# Side-chain swaps in a minibinder against an Alienimonas BON domain protein

The starting design is a 66-residue minibinder that rests its strands and a helix against a BON domain protein from Alienimonas. All structures and binding effects described here come from computation, and none has been measured.

Target sequence: MAAAAFLLDRPHANLAQDLHRRASGALASSSHFRTQPVFCTVENTDEGDAVVLSGAVPSWHHKQLAQQAVMGALGRSGAFVRNRLTVAAR

Starting binder: MIYKRIRDKSGHELIIDLTEKKKRNIKISTGEILAELPLSLVSDKQLKLIFEDAKEEGLPIELIEE

This is the structural model for those sequences.
Amino acid sequence: MAAAAFLLDRPHANLAQDLHRRASGALASSSHFRTQPVFCTVENTDEGDAVVLSGAVPSWHHKQLAQQAVMGALGRSGAFVRNRLTVAAR
Amino acid sequence: MIYKRIRDKSGHELIIDLTEKKKRNIKISTGEILAELPLSLVSDKQLKLIFEDAKEEGLPIELIEE
């Protein structure tokens, strides 16, 4: 069963890739970030997996919008968001 | 109703609803409900990070009881 083999490989291979895919998908789907992209990476920490956001956004409100989109995509995974977005040229 | 409000310099607001104190249910909304996130998706750790970020940006955190 080829589908079953692929599924086993994906969960075994990388939880971080799954978290990254969810976070990136949520950001890509948001109209707020089409022209000013938000980047994300996944870090394993003593406190759990962190999705780290980076880039420049127009306002603190945009920082919160990006964070909320990612938090929604992470669901109840146990990961948290570390928001390192900067507010550019206010 | 009990909530915290953080206003950014562009005039948008983040609203954190604290009305359900004994269950620690916290809702986060921005401005005219641009985004709403239920408490089950906002840990105490994440909320602390949000408040720290607001303080770093120099934004007052207002407690409102009505």
């Amino acid at each position: 069963m080829a589908a079953a083999a692929f599924l086993l490989d994906r969960p075994h291979a990388n939880l971080a890739q799954d978290l990254h895919r969810r976070a990136s998908g949520a950001l890509a789907s948001s109209s707020h970030f089409r022209t000013q992209p938000v980047f994300c990476t996944v870090e394993n920490t003593d406190e759990g997996d962190a999705v780290v956001l980076s880039g420049a956004v127009p306002s603190w409100h945009h920082k919160q919008l990006a964070q909320q989109a990612v938090m929604g995509a992470l669901g109840r995974s146990g990961a948290f968001v570390r928001n390192r977005l900067t507010v550019a040229a206010r | 109703m009990i909530y915290k409000r953080i206003r950014d310099k562009s005039g948008h607001e983040l609203i954190i609803d604290l009305t359900e104190k004994k269950k620690r249910n916290i809702k986060i909304s921005t401005g005219e409900i641009l985004a709403e996130l239920p408490l089950s998706l906002v840990s105490d750790k994440q909320l602390k990070l949000i408040f720290e970020d607001a303080k770093e940006e120099g934004l007052p955190i207002e407690l409102i009881e009505e």

The binder lies along a target helix. At one end, binder Ile6, Asp8, Leu14, Ala54, Glu57 and Leu59 surround target Trp60. Farther along, binder Leu37, Val42 and Gln46 meet target Met71, while binder Lys45 and Gln46 reach a target strand at Phe80 and Val81. Each step applies two swaps to the current lead, the best design so far, and is judged against it.

## The binder helix and the strands beside it

The first step changes binder Ile28 to Thr and Asp53 to Asn. Ile28, on the third strand, grazes target Gln68. Asp53, on the helix, hydrogen-bonds to target Trp60 and Gln64 and forms a salt bridge with Lys63. The variant is predicted to engage the target less strongly than the starting design does. Thr28 only brushes target His61. Asn53 hydrogen-bonds to the same target partners and to the backbone of Asn83, but a neutral amide cannot form the salt bridge, which may explain the loss.

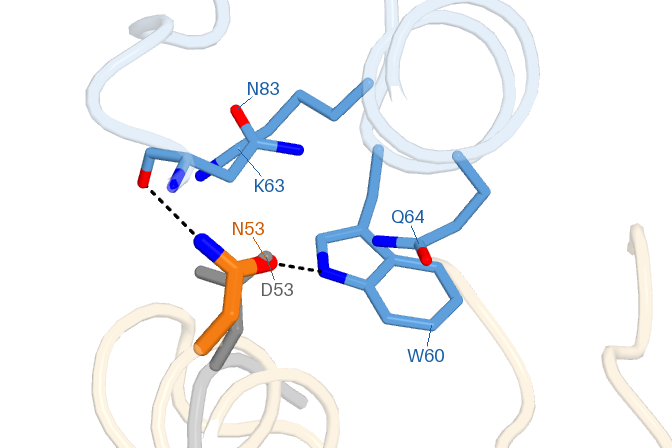
Binder Asp53 to Asn beside target Trp60, Lys63, Gln64 and Asn83, with the old side chain gray, the new one orange and target residues blue. Here and below, any dashes link polar atoms that lie close in one sampled model; only those that persist from model to model count as bonds in the text.

The next step changes Gln46 to Ser and Glu57 to Gln on the binder helix. Gln46 lies against target Met71 and Val81 and hydrogen-bonds to the Val81 backbone, while Glu57 touches target Trp60 and pairs with Arg90. These swaps are predicted to make the design bind far worse. No reliable placement emerges, so new contacts are unknown. Serine is probably too short to reach the target strand, and Gln57 lacks the charge for a salt bridge.

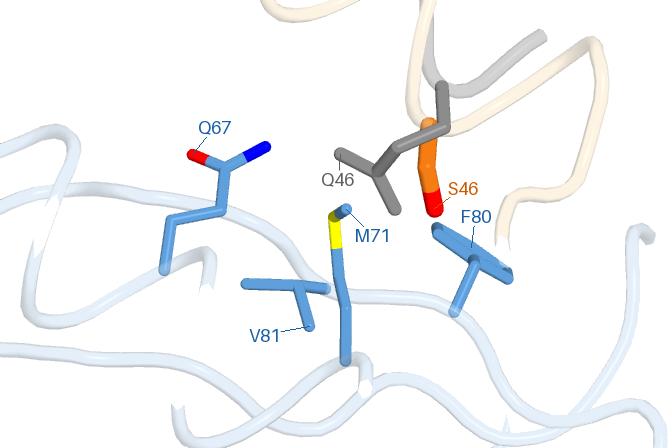
Binder Gln46 to Ser, with target Gln67, Met71, Phe80 and Val81.

Binder Asp8 to Asn is then paired with Thr30 to Ile. Asp8, on the first strand, touches target Trp60 and His61 and hydrogen-bonds to the His61 backbone; Thr30, in a loop, has no lasting contact. Upon these swaps, the complex is expected to form far less readily, and its arrangement is uncertain. A carboxylate suits the exposed backbone NH groups at the start of a helix, so the neutral amide may be a poorer partner.

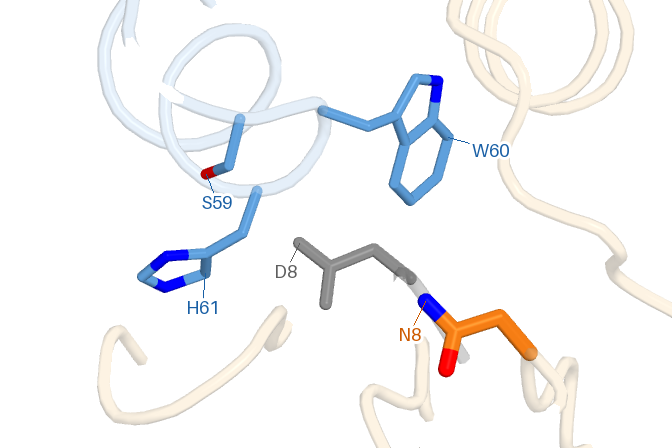
Binder Asp8 to Asn, overlaid on the earlier pose, with target Ser59, Trp60 and His61.

Back on the binder helix, Lys45 to Met accompanies Gln46 to Leu. Lys45 rests on target Phe80 and forms a salt bridge with Glu47, next to the contacts of binder Gln46 with target Met71 and Val81. The variant is predicted to engage the target far less strongly than the current lead does. It finds no dependable position, plausibly because nonpolar side chains can supply neither the salt bridge nor the hydrogen bond to the target backbone.

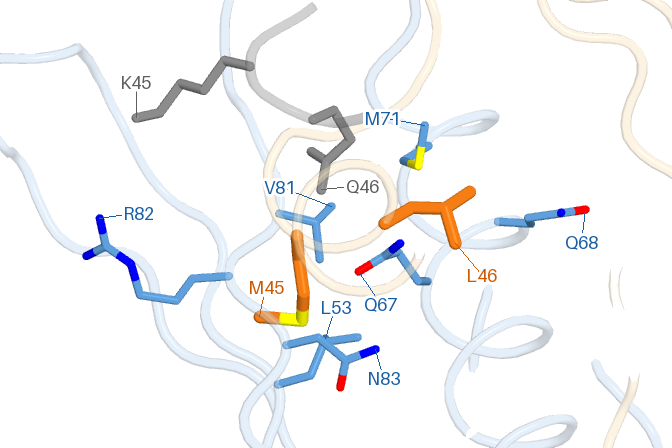
Binder Gln46 to Leu and Lys45 to Met, overlaid on the earlier pose, with target residues including Gln67, Met71, Val81 and Arg82.

The following step changes binder Leu34 to Phe and Ala54 to Tyr. Leu34, on the fourth strand, skims target His61 and Leu65, and Ala54, on the helix, sits against target Trp60. The swaps make the modelled binding worse. Phe34 has no persistent contact, while Tyr54 meets target Trp60, Lys63 and Gln64 and hydrogen-bonds to the Gln64 backbone. The binder shifts, gaining contacts with target Gln67 and Arg82 but losing some from its strands to Trp60 and His61. The large ring probably pushes it out of place.

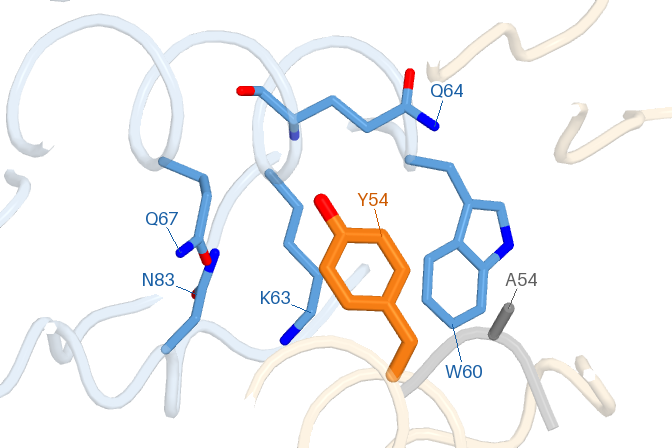
Binder Ala54 to Tyr, with target Trp60, Lys63, Gln64, Gln67 and Asn83.

Ile50 to Pro and Ala54 to Leu both fall in the binder helix. Ile50 lightly touches target Trp60, Gln64 and Gln67, a turn away from where the alanine meets Trp60. With these swaps, the complex is predicted to form far less readily. No trustworthy structure results. Proline may disrupt the helix, and leucine may crowd the tryptophan.

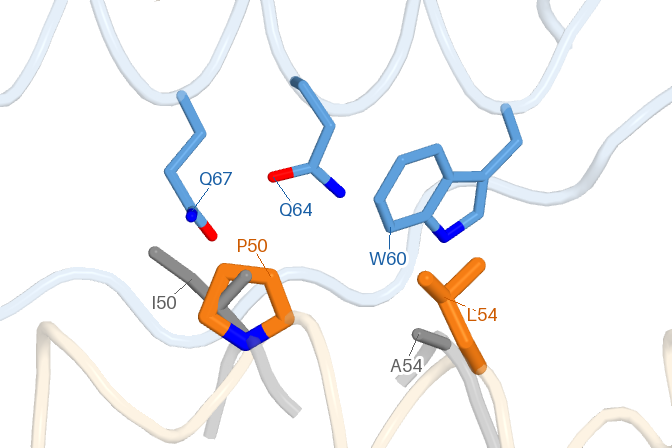
Binder Ile50 to Pro and Ala54 to Leu, overlaid on the earlier pose, with target Trp60, Gln64 and Gln67.

## The first and fourth strands

Binder Leu34 to Glu comes with Ile61 to Val. The leucine grazes target His61 and Leu65, and the isoleucine, in a loop, has no regular target partner. The variant is predicted to engage the target more strongly and becomes the current lead. Glu34 brushes target His32, His61 and Leu65, binder Val61 stays out of contact, and binder Asp53 loses its hydrogen bond to target Trp60. A polar side chain may suit this histidine-lined rim, although neither swap can be credited alone.

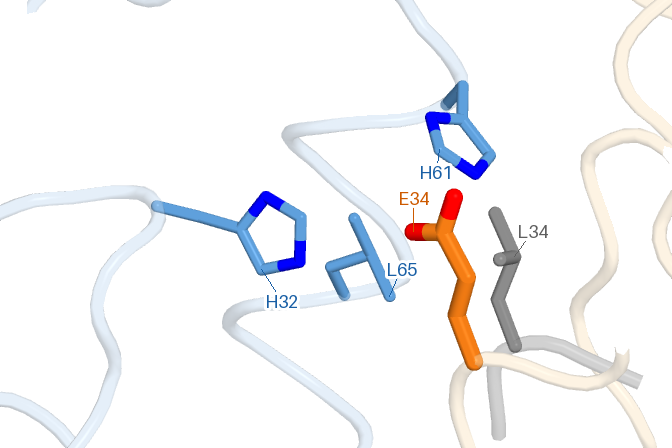
Binder Leu34 to Glu, with target His32, His61 and Leu65.

On this background, the next step changes binder Ile6 to Tyr and Glu36 to Lys. Ile6, on the first strand, presses against target Trp60, and Glu36, on the fourth, just reaches target Gln68. The swaps are predicted to make the design bind far worse, and it cannot be placed reliably. Tyrosine may be too large beside the tryptophan, though the charge reversal could also contribute.

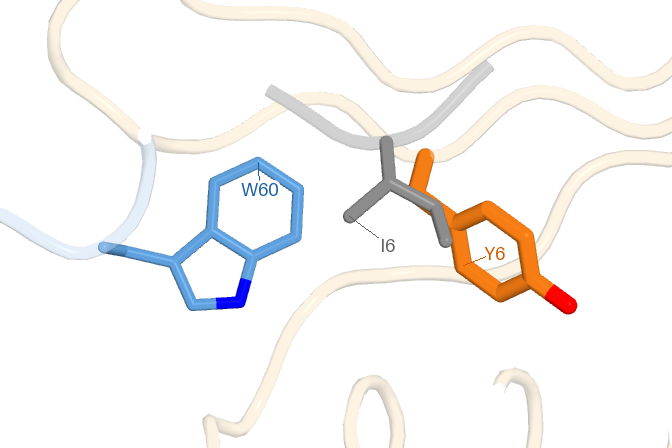
Binder Ile6 to Tyr, with target Trp60.

Binder Lys4 to Tyr, on the first strand, and Glu20 to Asp, in a loop, alter residues with no sustained target contact. Upon these swaps, the complex is expected to form more readily, and both are carried forward. Neither new side chain settles on the target, but binder Leu37 now meets target Gly72. The effect is presumably indirect, and the contacts do little to explain it.

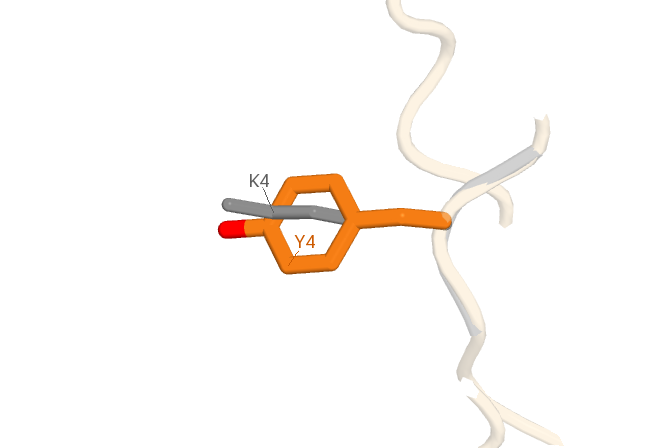
Binder Lys4 to Tyr, with no target residue near enough to draw.

Binder Asp8 to Ile is next, together with Glu36 to Asn. Asp8 touches target Trp60 and hydrogen-bonds to the His61 backbone, while Glu36 skims target Gln68. The variant is predicted to engage the target less strongly than the current lead does. Ile8 lies against target Trp60 and His61, and Asn36 keeps its light contact. Binder His12 gains a hydrogen bond to target His61, but this apparently does not compensate for the missing carboxylate.

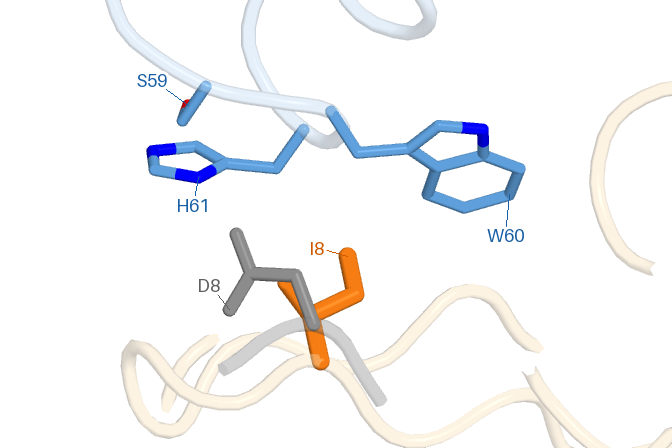
Binder Asp8 to Ile, with target Ser59, Trp60 and His61.

The binder's fourth strand then receives Glu34 to Thr and Glu36 to Gln. The former glutamate brushes target His32, His61 and Leu65, and the latter Gln68. These swaps leave predicted binding about the same and are not kept. Thr34 has no lasting contact, and Gln36 still grazes target Gln68. Neither negative charge seems essential, so any benefit at position 34 may come simply from polarity.

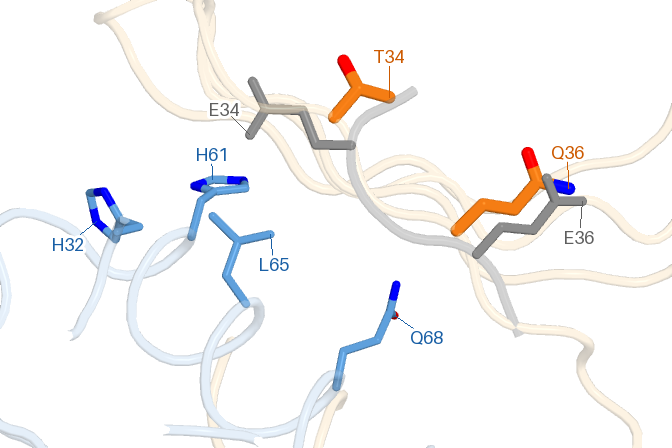
Binder Glu34 to Thr and Glu36 to Gln, with target His32, His61, Leu65 and Gln68.

## Around target Gln68, Met71 and Phe80

This step changes binder Leu41 to Met and Gln46 to Glu. Leu41, in a loop, rests on target Gly75 and Arg76, and Gln46 spans target Met71 and Val81. With the swaps, the complex is predicted to form far less readily. Met41 moves to target Gly72, and binder Asp53 loses its hydrogen bond to target Gln64. Glu46 touches target Met71 and Phe80 and still bonds to the Val81 backbone, so the cost may lie in placing a charge among nonpolar groups, or in the altered loop packing.

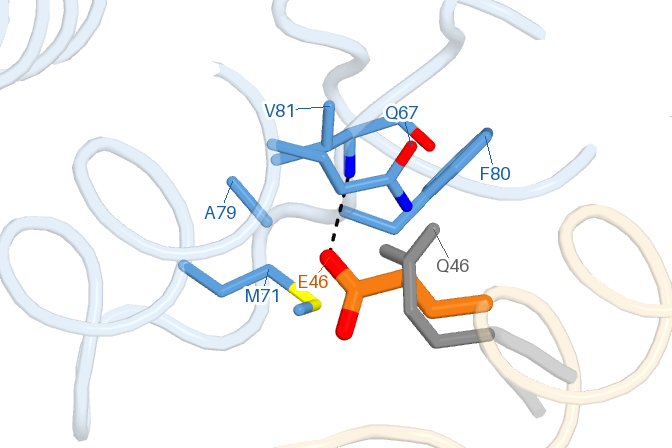
Binder Gln46 to Glu, with target Gln67, Met71, Ala79, Phe80 and Val81.

Binder Ile26 to Tyr is combined with Lys45 to Glu. The backbone of Ile26, on the third strand, hydrogen-bonds to target Gln68, while Lys45 contacts target Glu47 and Phe80. The variant is predicted to engage the target far less strongly than the current lead does. Tyr26 leans on target Gln68 without the hydrogen bond, Glu45 loses touch with the target, and binder Leu49 leaves target Phe80. Repulsion from target Glu47 is a likely contributor.

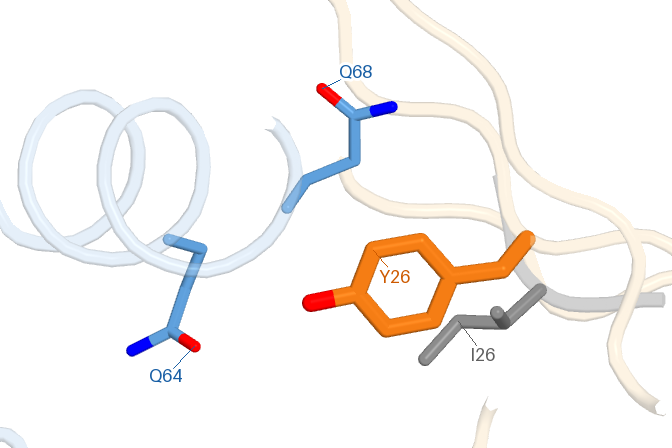
Binder Ile26 to Tyr, with target Gln64 and Gln68.

## Around target Trp60 and His61

The next swaps are binder Ser29 to Tyr and Glu32 to Lys. The serine, on the third strand, grazes target His61, and the glutamate, in a loop, has no stable contact. The pair is predicted to make the design bind better, and it joins the current lead. Neither new residue holds on to the target, while binder Ile26 trades its backbone hydrogen bond with target Gln68 for packing. These contacts leave the gain unexplained.

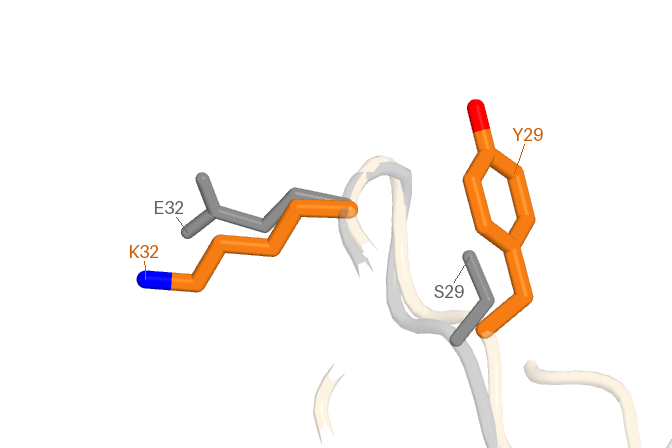
Binder Ser29 to Tyr and Glu32 to Lys, with no target residue near enough to draw.

Binder Ile28 to Tyr and Ala54 to Val follow. In the current lead, Ile28 nestles among target His61, Gln64, Leu65 and Gln68, and Ala54 still meets target Trp60. Upon these swaps, the complex is expected to form far less readily. Tyr28 reaches target Trp60 and hydrogen-bonds to His61 but leaves Leu65 and Gln68. Val54 stays on the tryptophan, while binder Ile6, Asp8 and Leu14 lose interactions. Added bulk at either site may pry the strands away.

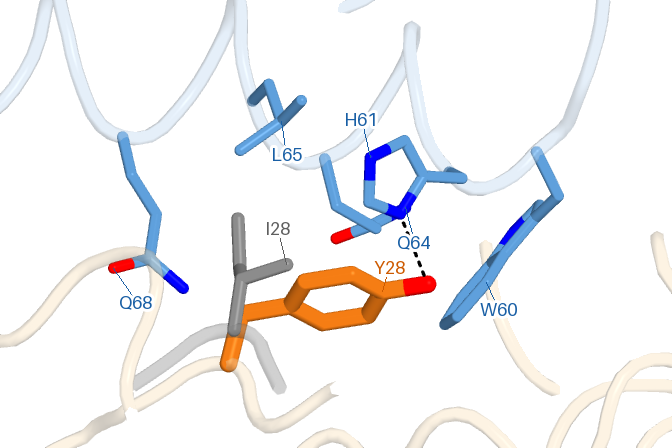
Binder Ile28 to Tyr, with target Trp60, His61, Gln64, Leu65 and Gln68.

Binder Asp8 to Asn returns, now with Glu36 to Asp. Asp8 contacts target Trp60 and the His61 backbone, and Glu36 skims target Gln68. The variant is predicted to engage the target far less strongly than the current lead does. Asn8 touches target His61 without the backbone bond, although binder Ile6 and His12 gain hydrogen bonds nearby. Asp36 keeps its faint contact, making the lost carboxylate at position 8 the likelier cause.

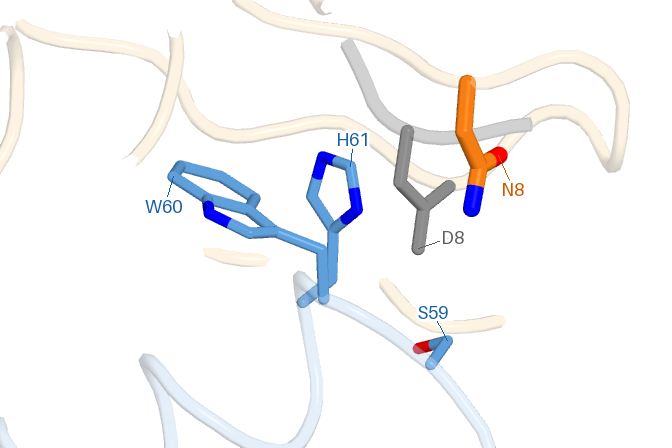
Binder Asp8 to Asn, with target Ser59, Trp60 and His61.

Another step changes binder Ile28 to Val and Leu49 to Phe. Ile28 touches target His61, Gln64, Leu65 and Gln68, and Leu49, on the helix, rests on target Phe80. The swaps make little difference to predicted binding, so the current lead stands. Val28 no longer reaches target Gln68, while Phe49 adds a contact with target Arg82. Together with exchanged hydrogen bonds elsewhere, these gains and losses may cancel.

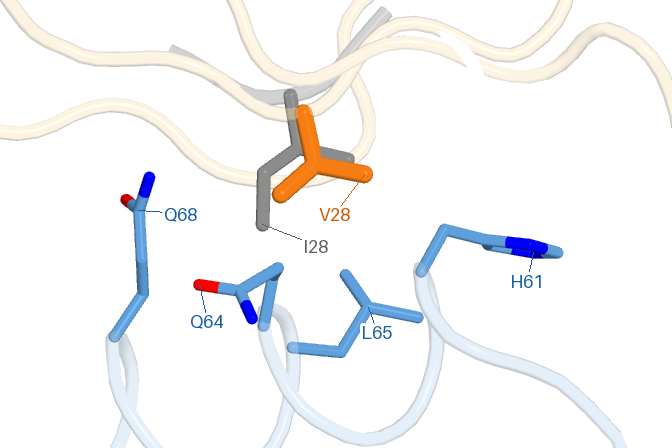
Binder Ile28 to Val, with target His61, Gln64, Leu65 and Gln68.

Thr30 to Tyr and Leu59 to Tyr alter binder loop residues that touch target His61 and Trp60, respectively. With these swaps, the complex is predicted to form about as readily, and they are not retained. Tyr30 loses its contact, while Tyr59 stays on the tryptophan. Binder Asp8 loses its hydrogen bond and Leu14 its packing, perhaps offset by new interactions from binder Ile26, Glu34 and Ile50.

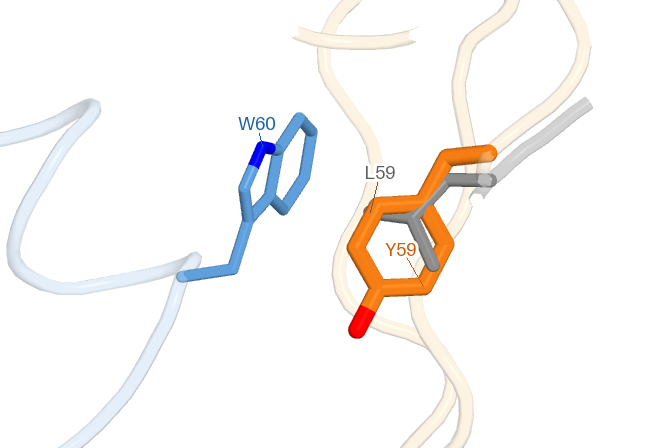
Binder Leu59 to Tyr, with target Trp60.

## The interface as a whole

The best design overall carries Lys4 to Tyr, Glu20 to Asp, Ser29 to Tyr, Glu32 to Lys, Leu34 to Glu and Ile61 to Val. It is predicted to bind far better than the starting design, with a confidently modelled interface. Of the new residues, only Glu34 makes a steady contact in this final model, a hydrogen bond to target His32.

Final binder: MIYYRIRDKSGHELIIDLTDKKKRNIKIYTGKIEAELPLSLVSDKQLKLIFEDAKEEGLPVELIEE

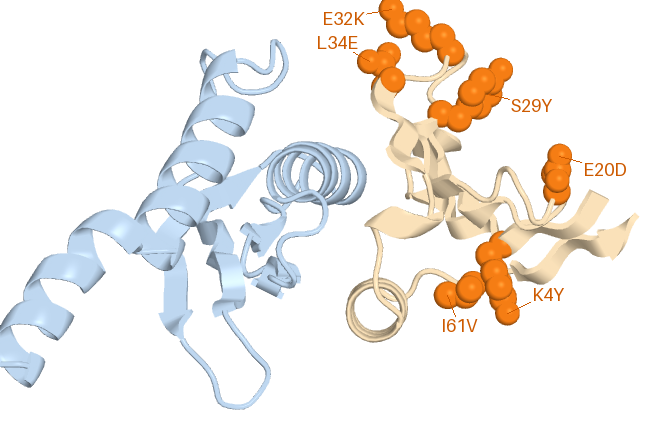
The final complex, with the target pale blue, the binder pale orange and side chains that differ from the start as orange spheres.

Because every swap has a partner, preferences at single positions remain inferences. The predictions favor a close nonpolar enclosure of target Trp60, built from binder Ile6, Leu14, Leu59 and a small Ala54. Along the target helix, they favor aspartate at binder position 8 for the His61 backbone, aspartate at 53 for target Lys63, a compact aliphatic residue at 28, and nonpolar residues at 37 and 42 over target Met71. By the target strand, they favor a positive binder Lys45 facing target Glu47 and a neutral Gln46 long enough to reach the backbone of target Val81.

The predictions disfavor added bulk at binder positions 6, 28 and 54, proline in the helix, and changes of charge at 8, 45, 46 and 53. The designs they favor keep the central side chains intact and vary the periphery, including a polar residue at position 34.